# Designing a minibinder against EspC

How does a small, soluble protein grip a surface that is both oily and charged? The site on EspC, an excreted type VII (ESX) virulence factor from Streptosporangiaceae, is built from helices whose leucines, alanines and methionines lie among polar side chains. A binder must cover the hydrocarbon without stranding polar groups away from water.

The target sequence is: MVGRELEIDQVSLTGAVLRMREPVDLFGQHADALLQAVAGGERSAWGIGVIGMAMDQVNERLSQACGHLHSNLCEIGTSIQAMADQAHAAELADVAAIRAVGQNLDPPTRWRSV

The starting binder, with 70 residues and two helices, is: MKQIKILKKLVEELKEDVEKAKKNLKELYKEKLISKEQFEKILSKIEENFEMIEQLEKALEELEEEIEKQ

Computed backbone of the complex, before any changes:
Amino acid sequence: MVGRELEIDQVSLTGAVLRMREPVDLFGQHADALLQAVAGGERSAWGIGVIGMAMDQVNERLSQACGHLHSNLCEIGTSIQAMADQAHAAELADVAAIRAVGQNLDPPTRWRSV
Amino acid sequence: MKQIKILKKLVEELKEDVEKAKKNLKELYKEKLISKEQFEKILSKIEENFEMIEQLEKALEELEEEIEKQ
């Protein structure tokens, strides 16, 4: 009984982590594409002259914003990973507490042959 | 310019992804799969991404306006 509830809770926690990581991973892919498009549009791609000078100014703002976006995405990923780690640690602590109280439920191997 | 329209499309995809992350986060909280503290922490980061996306949108609009002035 107890082991089954723990497995159900771990599946639910694993699913929750995956549901949070999915949009973050897509965001990272799309952010990478944007950063590549901005970098591939270096000054030579945007032209030379007055338009090129205006493009350089805006491109610098785009690059700075993309840099902040990338940094923030890494922080979000770290927070989601911490959430996964905390959920896993809580699961392990629940198992350890159950073993401390009595016999958890590696039933085939836990019995001391008493 | 075609390249600007491509960049605007990419930024729109970022916005859609952040909206989905926010929606999924709210669903996890409603399902009680994450704590209120976890929810608020991650939500704050998602809102920061919305602000950065708005900055990207504004930068692209300014670029488009500057090209039209030329």
């Amino acid at each position: 009984m107890v082991g089954r509830e723990l497995e159900i809770d771990q599946v639910s926690l694993t699913g929750a982590v995956l549901r949070m990581r999915e949009p973050v991973d897509l965001f990272g892919q799309h952010a990478d594409a944007l950063l590549q498009a901005v970098a591939g549009g270096e000054r030579s791609a945007w032209g030379i002259g007055v338009i090129g000078m205006a493009m350089d100014q805006v491109n610098e703002r785009l690059s700075q914003a993309c840099g902040h976006l990338h940094s923030n995405l890494c922080e979000i990923g770290t927070s989601i990973q911490a959430m996964a780690d905390q959920a896993h640690a809580a699961e392990l602590a629940d198992v350890a507490a159950i073993r401390a109280v009595g016999q958890n439920l590696d039933p085939p191997t836990r019995w001391r042959s008493v | 310019m075609k390249q600007i329209k491509i960049l605007k499309k990419l930024v729109e995809e970022l916005k859609e992804d952040v909206e989905k992350a926010k929606k999924n986060l709210k669903e996890l909280y409603k399902e009680k799969l994450i704590s209120k503290e976890q929810f608020e922490k991650i939500l704050s980061k998602i809102e920061e991404n919305f602000e950065m996306i708005e900055q990207l949108e504004k930068a692209l609009e300014e670029l488009e306006e500057e090209i039209e002035k030329q």

Every structure and binding change here is a computational prediction rather than an observation. Each step mutates the parent sequence, meaning the best design so far, and is compared with it.

## 1. What does L33I + L56M do to the starting binder?

Predicted affinity increases, and both mutations are kept. In the binder's loop, residue 33 moves from target Ala16 to Ser12, while Met56, on the second helix, retains leucine's contacts with target Leu62 and Ala65. Elsewhere, binder Ile67 reaches target Ile51, and binder Gln38 loses its hydrogen bond to target Gln86. The new shapes may fit better, but neither mutation can be credited alone.

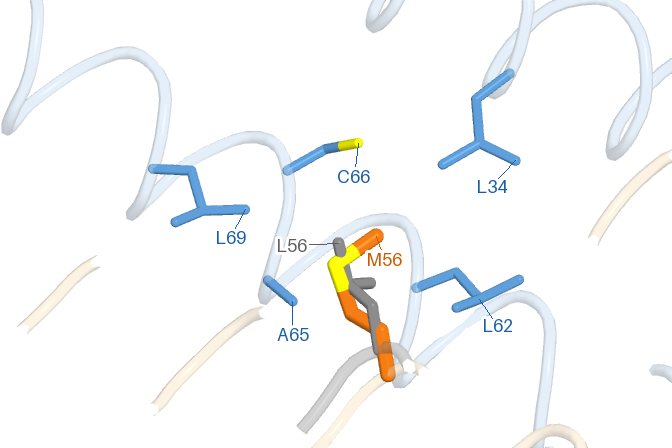
L56M is shown with the old side chain gray, the new one orange, and target residues, including Leu62 and Ala65, blue. Here and below, any dashes link polar atoms that lie close in one sampled model; some don't hold up in repeat predictions, and the text doesn't count them.

## 2. What happens when A59L enlarges a side chain on the second helix?

Predicted binding is essentially unchanged, so alanine stays. Binder Ala59 touches target Arg61, and leucine adds target Val58 and Leu62. However, the salt bridge from binder Glu62 to target Arg61 disappears, perhaps offsetting the extra packing.

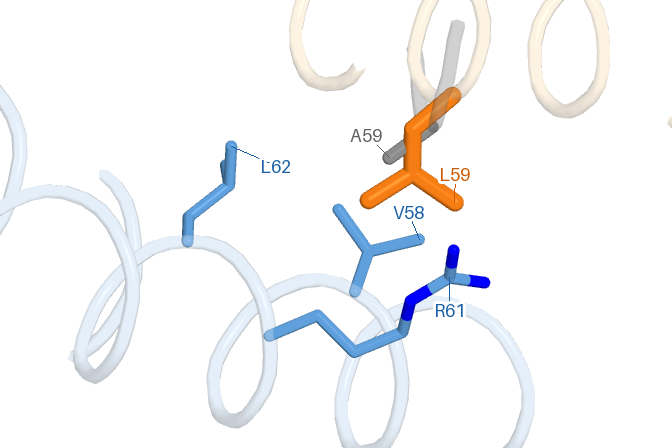
A59L is shown beside target Val58, Arg61 and Leu62.

## 3. How does the first helix respond to an aromatic ring, V18Y?

The variant is a better predicted binder and becomes the parent sequence. Valine reaches only target Phe27. Tyrosine also lies against target Leu69 and Leu73 and hydrogen-bonds to the Leu69 backbone. A ring that spans hydrophobic residues and finds a partner for its hydroxyl plausibly explains the gain, although binder Glu62 loses its salt bridge.

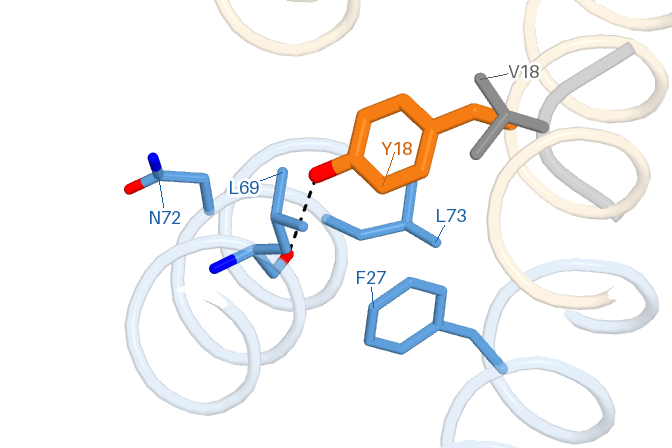
V18Y appears with target Phe27, Leu69, Asn72 and Leu73.

## 4. And if D17S shortens its neighbor?

Predicted binding is greatly reduced, and the mutation is dropped. Binder Asp17 rests against target Leu26, Phe27 and His30, hydrogen-bonding to His30 and the Phe27 backbone. The serine variant cannot be placed reliably on the target. Serine, shorter and uncharged, probably cannot reproduce those bonds.

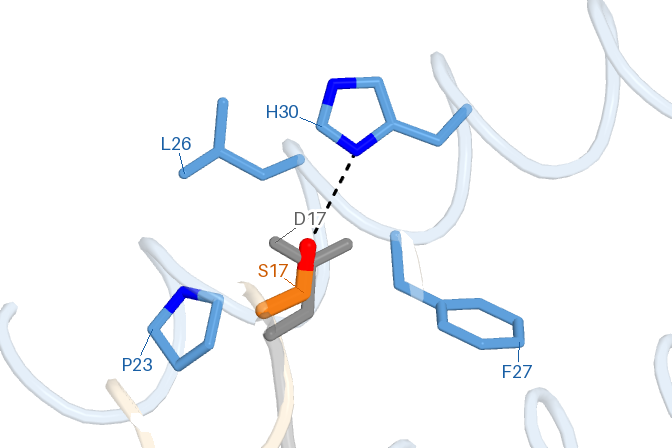
D17S is drawn near target Leu26, Phe27 and His30.

## 5. What does a ring do on the second helix, with M56F?

This mutation is predicted to weaken binding, so methionine remains. Phenylalanine keeps target Leu62 but exchanges Ala65 for Trp46 and Val58, and the binder shifts. New contacts form elsewhere, yet binder Tyr18 leaves target Phe27 and binder Asn49 loses its hydrogen bond to target Asn72. The rigid ring seems to fit only at the expense of distant interactions.

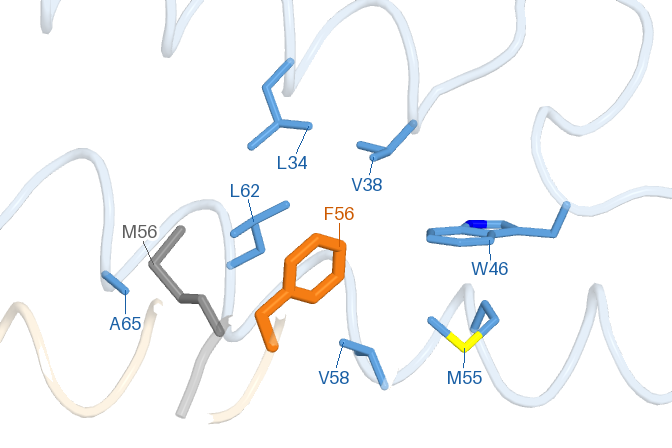
M56F is shown among target residues including Trp46, Val58, Leu62 and Ala65.

## 6. What follows when Y18F removes a hydroxyl?

Predicted affinity decreases, and tyrosine is retained. Binder Phe18 still meets target Phe27, Leu69 and Leu73, but cannot hydrogen-bond to the Leu69 backbone. Since the ring keeps its partners, the comparison suggests that the hydrogen bond itself contributes.

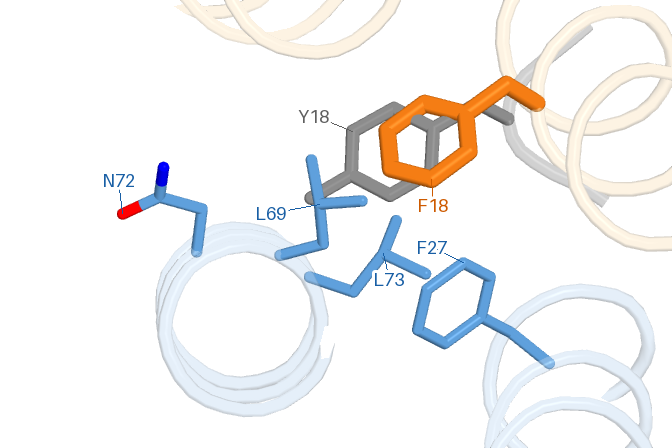
Y18F appears beside target Phe27, Leu69, Asn72 and Leu73.

## 7. How does L14R + I33Y fare?

It is a far poorer predicted binder, and neither mutation is kept. In the parent sequence, Leu14 on the first helix nestles against target Phe27, His30 and Ala31, whereas Ile33 in the loop only grazes the target. No dependable arrangement emerges for the variant. Burying arginine's charge is a likely cause, though this step cannot separate the two mutations.

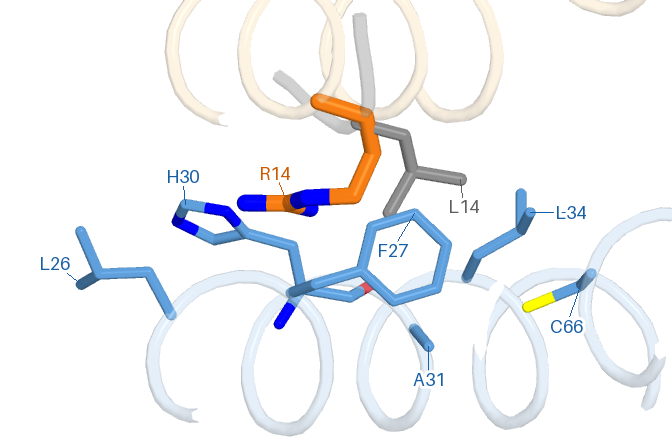
L14R, with the variant laid onto the earlier design's pose, is shown near target Phe27, His30 and Ala31.

## 8. What comes of Q38W, early in the second helix?

Tryptophan is predicted to diminish binding, so glutamine stays. Binder Gln38 touches target Met83. Tryptophan keeps that contact, adds target Ala82 and Gln86, and hydrogen-bonds to the latter. The interface looks richer, so the contacts do not explain the result.

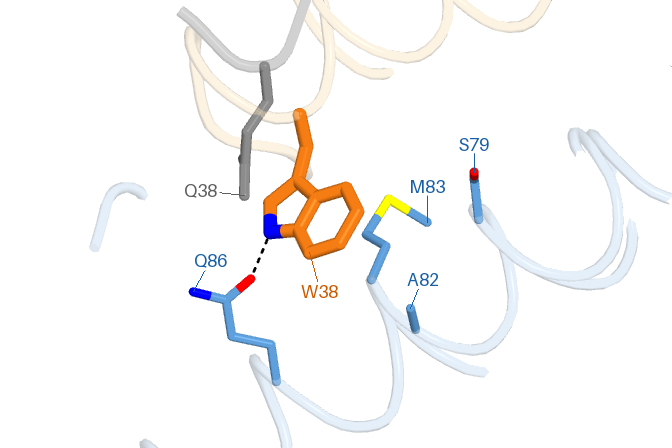
Q38W is drawn with target Ala82, Met83 and Gln86.

## 9. What about an acid at position 14, L14E?

Predicted affinity decreases sharply, and leucine remains. Where leucine sits against target Phe27, His30 and Ala31, glutamate leaves the binder without a credible placement. This time the mutation stands alone. Stripping water from a charge is costly, and a need for hydrocarbon here would fit both the glutamate and arginine variants.

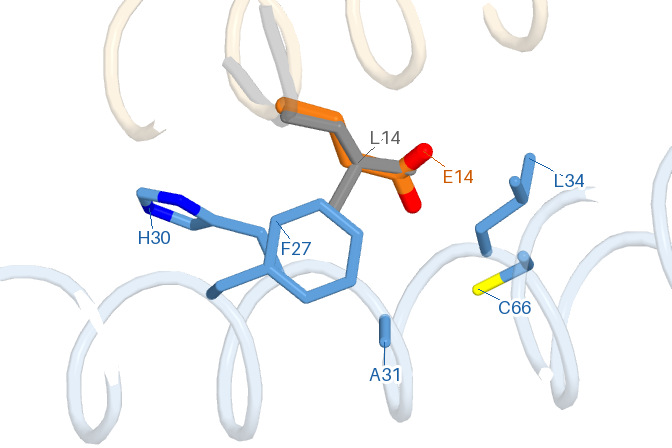
L14E appears with target Phe27, His30, Ala31 and Leu34.

## 10. What does swapping isomers, I42L, do on the second helix?

Predicted binding is greatly improved, and Leu42 joins the parent sequence. Isoleucine contacts target Ile76 and Met83, whereas leucine contacts Ile76 and Ile80. Far away, binder Leu7 gains target Leu34 and Val38, and binder Val11 gains Leu34, while binder Gln3 loses a hydrogen bond to the target's Ala37 backbone. Moving the side chain's branch point may let both helices settle more snugly.

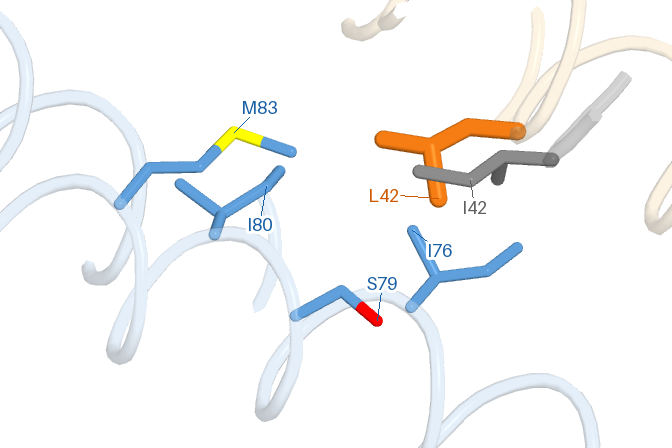
I42L is shown beside target Ile76, Ile80 and Met83.

## 11. Does it matter if K20M removes a charge from the first helix?

Predicted affinity hardly moves, and lysine stays. Binder Lys20 forms a salt bridge with target Glu22 and touches Pro23. Methionine instead lies against target Glu22, Pro23 and Leu26, apparently an even trade of charge pairing for packing.

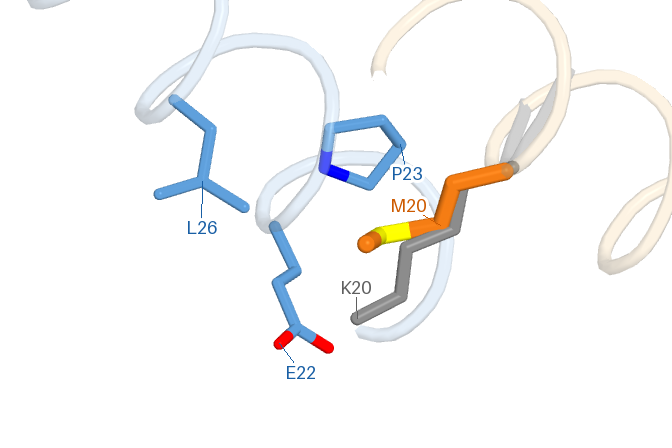
K20M is drawn near target Glu22, Pro23 and Leu26.

## 12. What if L60V trims a side chain on the second helix?

The variant is about as good a predicted binder, and the parent sequence stands. Binder Leu60 only brushes target Val58 and Leu62, and valine brushes just Leu62. There is probably little interaction to lose.

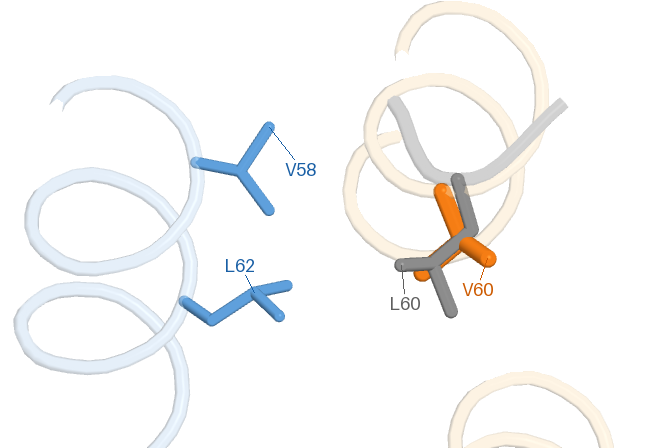
L60V appears beside target Val58 and Leu62.

## 13. How does one base compare with another in K45R?

Predicted binding is much the same, so lysine is retained. On the binder's second helix, Lys45 scarcely reaches target Glu75. Arginine forms a salt bridge with it, touches target Ile76 and hydrogen-bonds to Ser79. Other contacts appear too, but binder Leu7 loses target Leu34, Ala37 and Val38, which may cancel the gains.

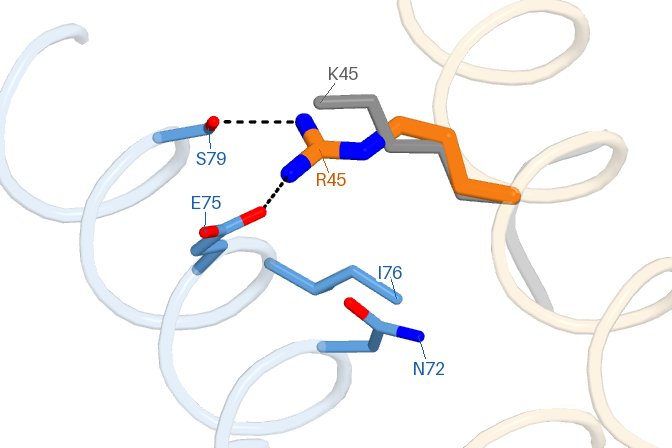
K45R is shown with target Glu75, Ile76 and Ser79.

## 14. What does Q3L + V11I do to the first helix?

Predicted affinity stays about level, and neither mutation is carried forward. Binder Gln3 has no consistent partner, while leucine reaches target Trp46. Binder residue 11 touches target Leu34 either way. The added hydrocarbon, partly at the edge of the site, seems to contribute little.

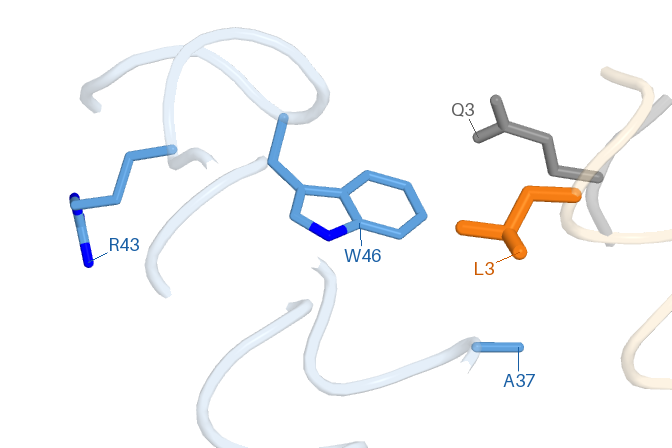
Q3L is drawn near target Ala37, Arg43 and Trp46.

## 15. And S35N, in the loop?

Predicted binding is effectively unchanged, and serine stays. Neither side chain makes lasting contact with the target, so one polar residue presumably serves as well as the other.

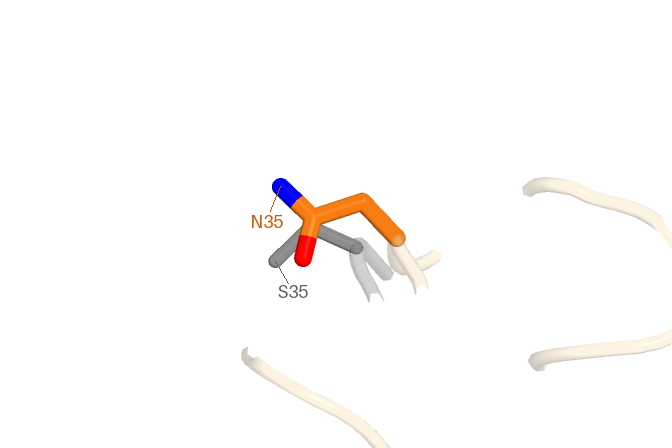
S35N is shown with no target residue close enough to draw.

## 16. What results from D17H + M52V, a mutation on each helix?

The pair is predicted to weaken binding and is set aside. Binder His17 keeps a hydrogen bond to target His30 but lacks aspartate's bond to the Phe27 backbone. Binder Val52 keeps target Ala65 and Leu69 but loses methionine's contact with His68. Elsewhere, a salt bridge forms to target Glu75 and another, to Glu22, breaks. Either mutation could be responsible.

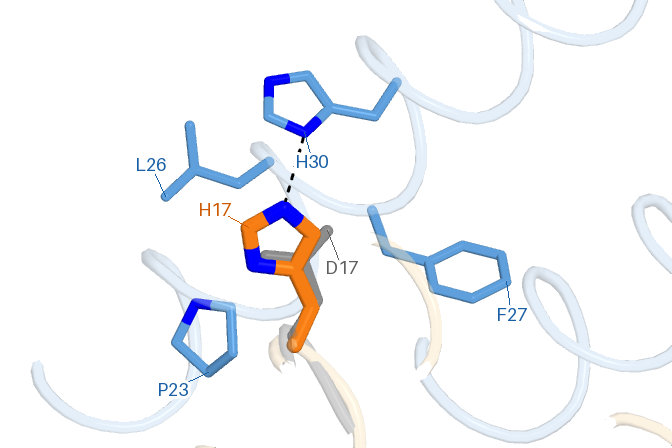
D17H appears beside target Leu26, Phe27 and His30.

## What does this target want from a binder?

The best design carries V18Y + L33I + I42L + L56M and is a far better predicted binder than the start, with a confidently modelled interface.

Its sequence is: MKQIKILKKLVEELKEDYEKAKKNLKELYKEKIISKEQFEKLLSKIEENFEMIEQMEKALEELEEEIEKQ

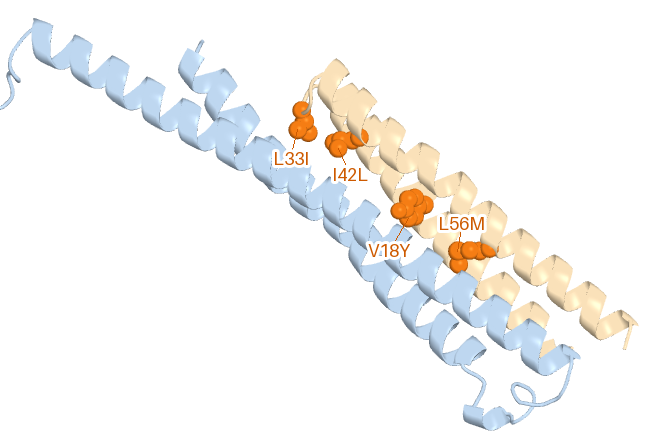
The whole final complex shows the target in pale blue, the binder in pale orange, and side chains that differ from the start as orange spheres.

The predictions favor a hydrophobic face secured by well-placed hydrogen bonds. On the binder's first helix, that means nonpolar Leu14 against target Phe27, Asp17 bonding to target His30 and the Phe27 backbone, and Tyr18 offering both its ring and its hydroxyl to target Leu69.

On the second helix, they favor leucine at 42 against target Ile76 and Ile80, and a flexible, nonaromatic side chain at 56 against target Leu62 and Ala65, although the benefit of binder Met56 is never separated from that of Ile33. Binder Glu27 and Glu31 pair with target Arg19, and binder Glu62 with target Arg61, but these positions go untested.

The predictions argue against charge at binder position 14, serine at 17, loss of the hydroxyl at 18, and bulky rings at 38 or 56. The mutations tried at 3, 11, 20, 35, 45, 59 and 60 make little difference. Extra local contacts do not reliably raise predicted affinity, so each side chain is best judged by how the whole interface sits around it.